Scientist: The target is a ChrR-like cupin domain-containing protein from Alphaproteobacteria.

Target sequence: MNKVAKDFKPTGLAGLHLPKDVVIKIPEADSPQWVQRPAGHWYLPLMFDVAGGVTVNVLRYPTPGVVGRHVHDGPVYSYTIEGSWYYPEHSWTAEAGSFVWEPTGDIHTLTVKESMMALYVMHGGLISVDENDKPIAYDNCLSLLGYCDQWYRDHGMGEDYINQFIR

Starting minibinder sequence: MTESERFQKAALRRRLLRSIGDVQRKIGYYKAEYPAYAGDDDSDDDAGDAGLSPEQKRLKRFVRTALRFLRYMEAVKRARLAAVEAL

In silico complex, binder last:
Amino acid sequence: MNKVAKDFKPTGLAGLHLPKDVVIKIPEADSPQWVQRPAGHWYLPLMFDVAGGVTVNVLRYPTPGVVGRHVHDGPVYSYTIEGSWYYPEHSWTAEAGSFVWEPTGDIHTLTVKESMMALYVMHGGLISVDENDKPIAYDNCLSLLGYCDQWYRDHGMGEDYINQFIR
Amino acid sequence: MTESERFQKAALRRRLLRSIGDVQRKIGYYKAEYPAYAGDDDSDDDAGDAGLSPEQKRLKRFVRTALRFLRYMEAVKRARLAAVEAL
């Protein structure tokens, strides 16, 4: 592998993969399958669709939280399972049962006032921006996969655990 | 190879080719928009950062990180495409 990939080494990225279905029941909150993000909320990978550049995951905020201001370079689909969330940049709130489609290029700040759990399907990448809307960080399917792979290795799940989510 | 597997191979091949094109377009965007930061050298060495403001250093790091993941995504997709073609 080249220097671009030095920080993550999942074996499921290599080799031949004819597609298999993915069937995942959202586990209980104490399951080791939940990955903690640096900001403290919980991330459940469902699928890292490398062939399509699509990331499918559940986010869980048992307490209030924020994802800093960002923009996507592809569309995002979501469905709220529990609780609620909103963007202060917009006038709507997504409550349990809400479907949201977000166009490419919308700049927003995911905000949770109490708690939430929601499914997100992200096409492409996420660009974090500063207070002047200048880009400061990039994430995509591979960077999120790499974070989860490292988390699982660090928490005793082994080097192959991430492979079940890779397509 | 079964009929189902033949269909899956063809669909995966088409999906990989389309997705490689999308990644190449995004790489092209960064190369055109930030040519000063779009080199293939993935050095974190401060010697290349001489004379850059803190904002310029953050932008350079962002561009290089974005290109690193996009180029790696392309490489992974191309390796998978080669494997699909060999089925």

All structures and binding outcomes here are computed predictions, not measurements.

What does R58Q do in the binder's third helix?

Colleague: Predicted binding is improved. R58 has no steady partner, whereas glutamine hydrogen bonds to the target's D130 and the backbone of P135, and rests against I136. The shorter, neutral amide seems to suit these polar groups. This design becomes the parent sequence.

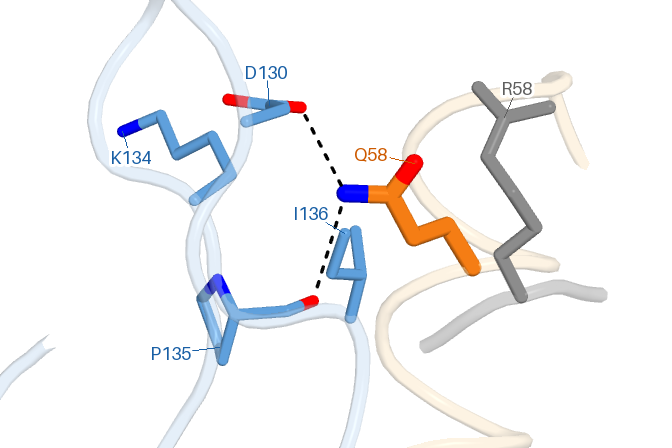
R58Q beside target D130, K134, P135 and I136, with the old side chain gray, the new one orange and target residues blue. The close-ups each come from a single predicted structure, whose polar contacts are dashed; some don't hold up in repeat predictions, and the text doesn't count them.

Scientist: What about Y72H, farther along that helix?

Colleague: It scores far below the parent sequence. The tyrosine lies against the target's F8 and L142, and with histidine the binder cannot be placed reliably. Losing hydrophobic contact may be costly in this background. Y72 stays.

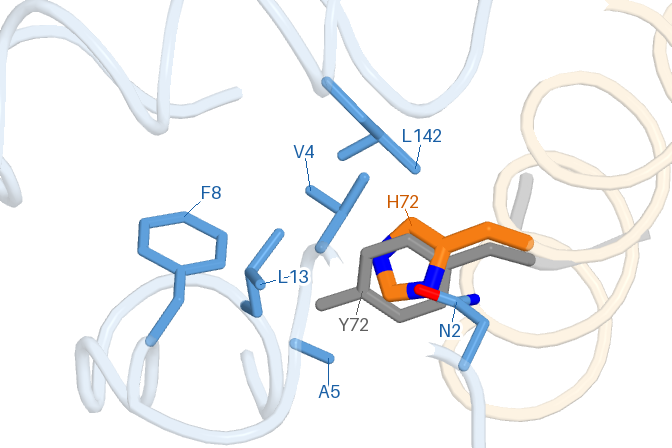
Y72H laid onto the parent pose, near target A5, F8, L13 and L142.

Scientist: Suppose F69H and R80Y go in together.

Colleague: The pair comes out ahead in the prediction, and both carry forward. F69 touches the target's Y138 and S143; histidine keeps the Y138 contact and hydrogen bonds to its backbone. R80 bonds to the backbone of target G12, L13 and R167, while tyrosine settles among F8, P10, L13, V50, A51 and R167. Binder F62 also gains contact with target I136, and binder V76 with target F8 and L142. A ring plausibly suits the largely nonpolar patch around position 80, but neither change can be credited alone.

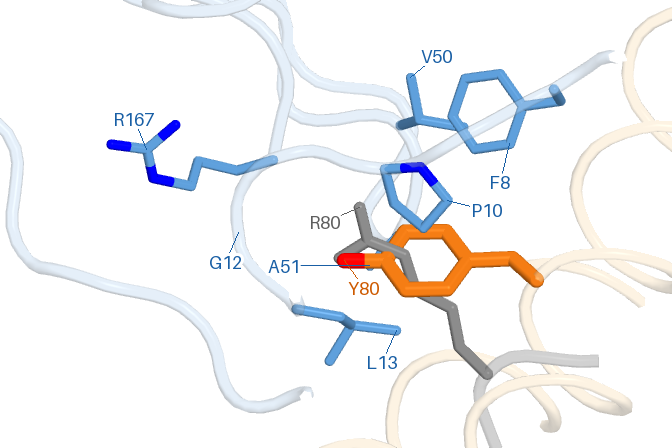
R80Y among target F8, P10, L13, V50, A51 and R167.

Scientist: How does L16W in the first helix fare alongside M73F in the third?

Colleague: Predicted binding is greatly reduced, so neither is kept. L16 sits against the target's A51, and M73 against its L142. The variant binder adopts another pose, with W16 on target P10 and T11, and F73 on target G52. One or both rings may be too bulky for the original arrangement.

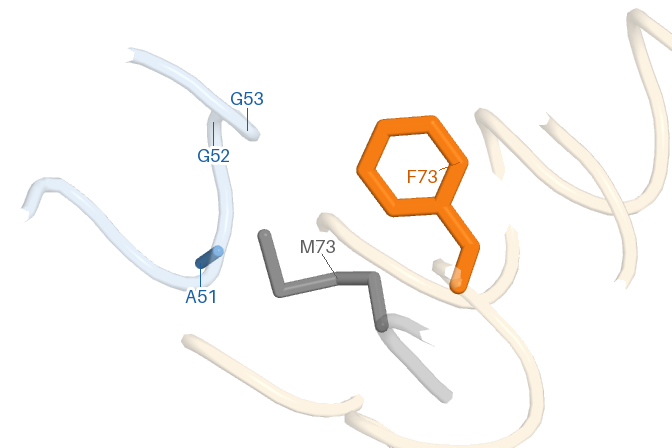
M73F near target A51, G52 and G53, with the parent binder laid onto the variant's pose.

Scientist: And Y72I with M73E?

Colleague: The predicted effect is positive, and both join the parent sequence. Both old side chains touch the target's L142. Isoleucine meets target A5 instead, while glutamate holds on to L142 and adds a hydrogen bond to N140. Glutamate may fit because its carbon stem offers nonpolar contact and its tip accepts a bond, though its share of the gain is not isolated.

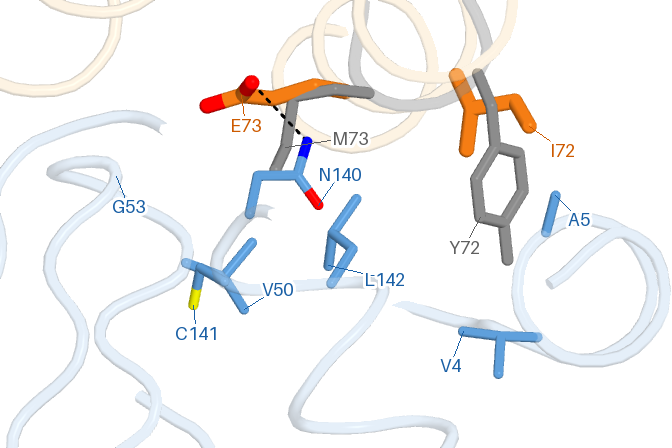
Y72I and M73E with target A5, N140, C141 and L142.

Scientist: What happens with a larger ring at binder position 62, F62W?

Colleague: That is predicted to be very harmful. Phenylalanine nestles against the target's I127 and the stretch from P135 to Y138. With tryptophan the binder sits differently, and the ring meets target L142, L145, G146, D149 and I166. The original site probably cannot accommodate it, and F62 is retained.

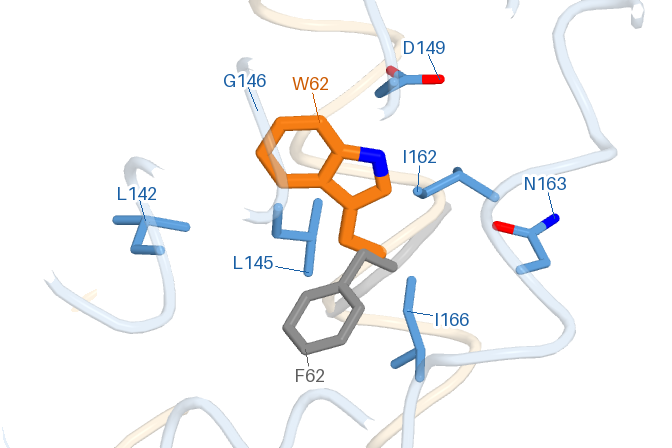
F62W near target L142, L145, G146, D149 and I166, with the parent binder laid onto the variant's pose.

Scientist: How about L12I and R15K, both in the first helix?

Colleague: This design falls far behind in the prediction and is set aside. L12 touches the target's P19, and R15 forms a salt bridge with its D49. The variant has no dependable pose. Isoleucine branches earlier and lysine has less reach, so shape may matter beyond hydrophobicity and charge, but either change could be responsible.

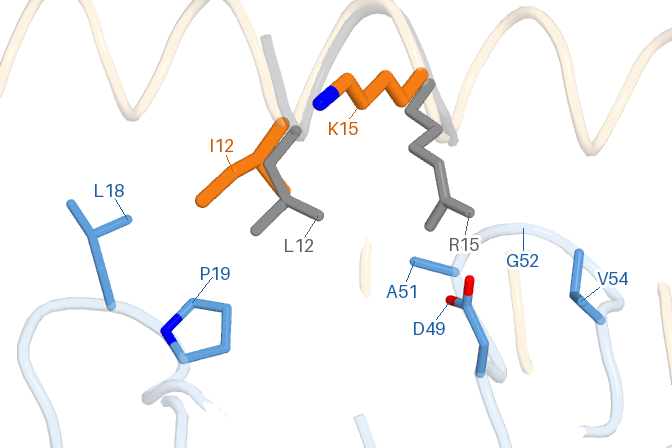
L12I and R15K laid onto the parent pose, near target L18, P19 and D49.

Scientist: What does K77R do in the third helix?

Colleague: Predicted binding is essentially unchanged. Lysine hydrogen bonds to the backbone of target V50, whereas arginine only grazes V50 through G53. Binder E73 and V76 gain packing against target N140 and V50 respectively, while binder S19 loses target G52. These shifts may cancel out. The parent sequence keeps K77.

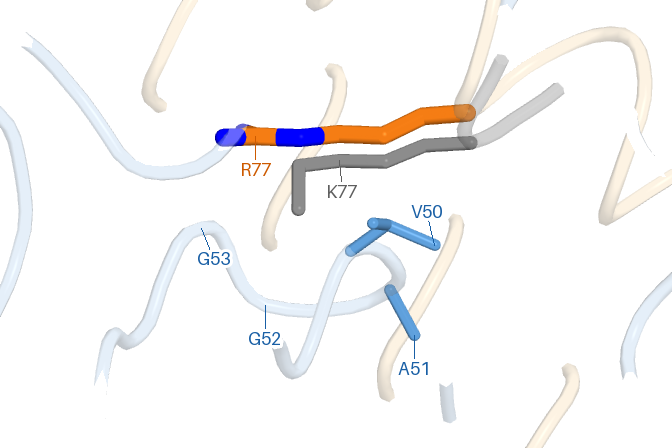
K77R beside target V50, A51, G52 and G53.

Scientist: Back at binder position 58, what about Q58F?

Colleague: The predicted effect is strongly negative. Phenylalanine still touches the target's I136 but cannot make glutamine's hydrogen bonds to D130 and P135. Binder K77 also loses its bond to target V50. Together with the arginine result, this suggests that the position needs well-placed polar contacts. Q58 stays.

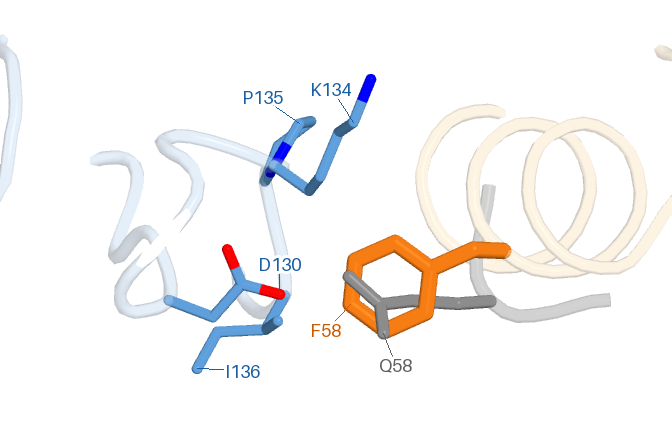
Q58F beside target D130, K134, P135 and I136.

Scientist: And if L70K is combined with Y80W?

Colleague: The design scores far below the parent sequence and is dropped. L70 leans on the target's Y138, and Y80 on its L13, V50, A51 and R167. No trustworthy placement emerges for the variant. A charge beside Y138, an oversized ring at binder position 80, or both could account for that.

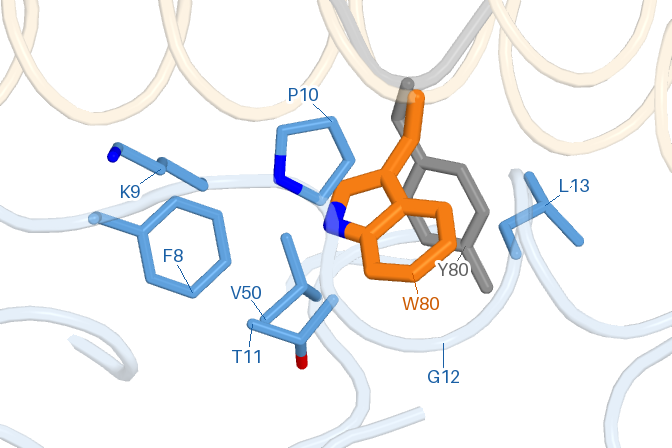
Y80W laid onto the parent pose, near target F8, P10, L13 and V50.

Scientist: What comes of E5F, near the binder's N-terminus?

Colleague: Predicted binding is sharply reduced, so E5 remains. Glutamate lies against the target's L18, and with phenylalanine the binder's position becomes uncertain. A ring beside leucine looks chemically reasonable, and the contacts do not explain the loss.

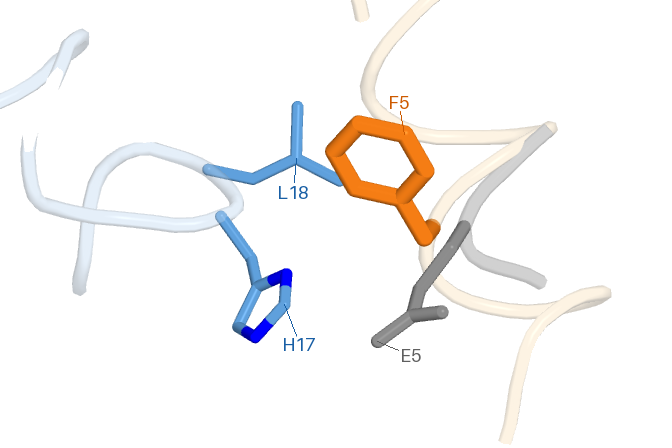
E5F laid onto the parent pose, near target H17 and L18.

Scientist: How do Q8R and I72H do together?

Colleague: They are predicted to be harmless, but bring no clear gain and are not adopted. Like glutamine, arginine touches the target's L18, and it adds a hydrogen bond to the backbone of P19. I72 rests on target A5, while histidine only brushes A5 and L142. Histidine here was very costly earlier, so either R8 compensates or the intervening changes may have made position 72 less important.

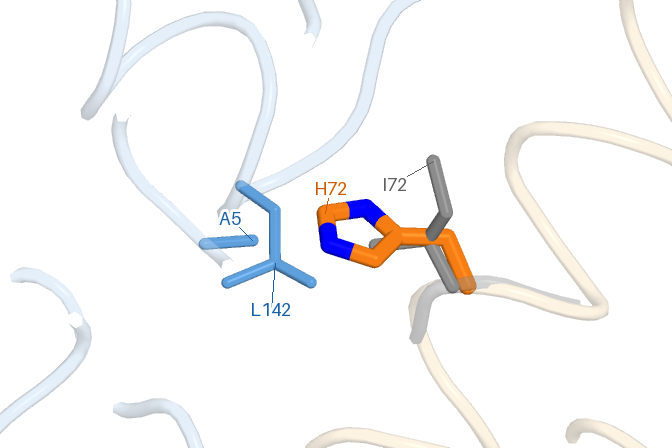
I72H beside target A5 and L142.

Scientist: What about Q8F paired with H69L?

Colleague: That pair comes out behind in the prediction, and the parent sequence stands. Binder position 8 extends its contact from target L18 to P19 as well, and position 69 adds target S143 to Y138. However, binder L12 loses target P19, and binder L87 loses target L18. The new ring may displace its neighbors, or histidine's polarity may be missed.

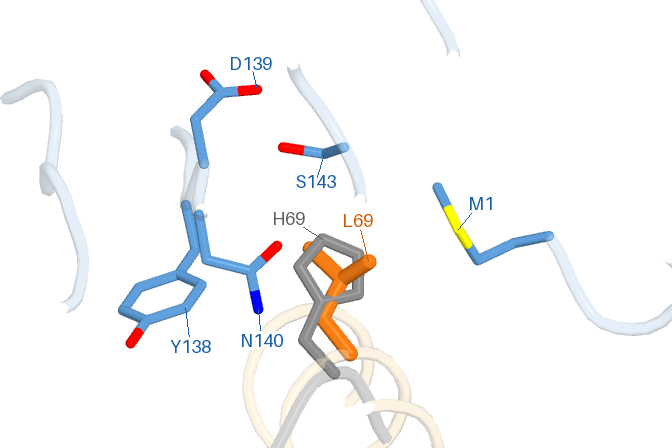
H69L near target Y138, D139, N140 and S143.

Scientist: And Q8M alone?

Colleague: It is predicted to be highly harmful, so Q8 is kept. Glutamine's contact with target L18 gives way to a complex that cannot be modelled with confidence. A preference for polar residues would fit all the changes at this position, but the contacts do not account for so large a drop.

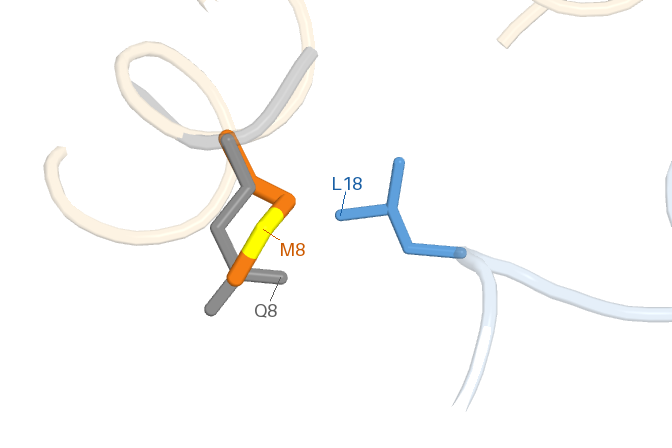
Q8M laid onto the parent pose, beside target L18.

Scientist: What is the effect of S19E with L70I?

Colleague: Predicted binding is greatly reduced, and neither carries forward. S19 sits against the target's G52 and L70 against its Y138, while the variant finds no convincing pose. Glutamate may crowd the target backbone, or isoleucine may fit the tyrosine poorly; this design cannot separate the two.

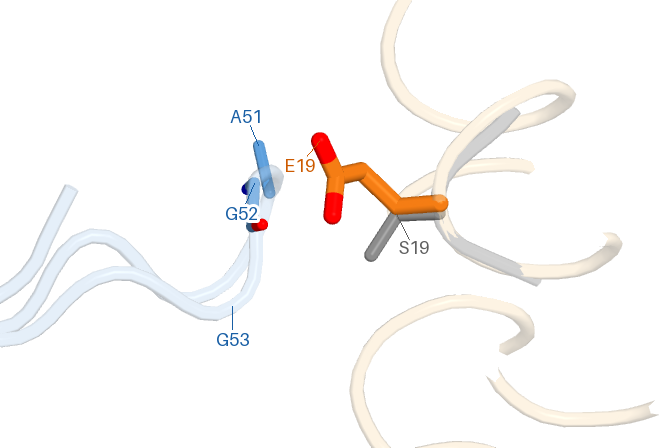
S19E laid onto the parent pose, near target A51, G52 and G53.

Scientist: Which design ranks highest overall?

Colleague: The one carrying R58Q, F69H, Y72I, M73E and R80Y. It scores far above the starting design, and its interface is predicted with confidence.

Its sequence is: MTESERFQKAALRRRLLRSIGDVQRKIGYYKAEYPAYAGDDDSDDDAGDAGLSPEQKQLKRFVRTALRHLRIEEAVKRAYLAAVEAL

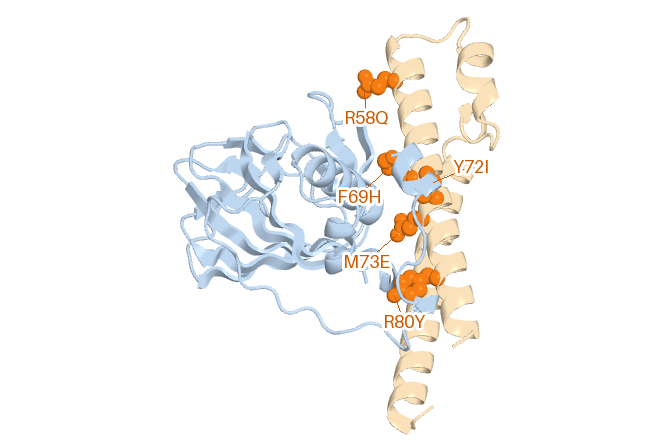
The whole final complex, with the target pale blue, the binder pale orange and side chains that differ from the start as orange spheres.

Scientist: So what does this target want from a binder?

Colleague: Along the binder's third helix, the predictions favor an amide at 58 for target D130 and P135, and phenylalanine at 62 against target I127 and P135 through Y138. On the evidence of paired changes, they also favor histidine at 69 and leucine at 70 against target Y138, glutamate at 73 for target N140, and tyrosine at 80 by target L13 and V50. Isoleucine serves at 72, where tolerance seems to depend on context, and 77 accepts lysine or arginine.

In the first helix, they favor keeping glutamate at 5 and a polar residue at 8 beside target L18. Less directly, they support leucines at 12 and 16, arginine at 15 for target D49, and a small side chain at 19 against target G52. They argue against trading polar contacts for hydrophobic bulk, or enlarging a ring that already fits: every design that introduces tryptophan at this interface is predicted to bind much more weakly.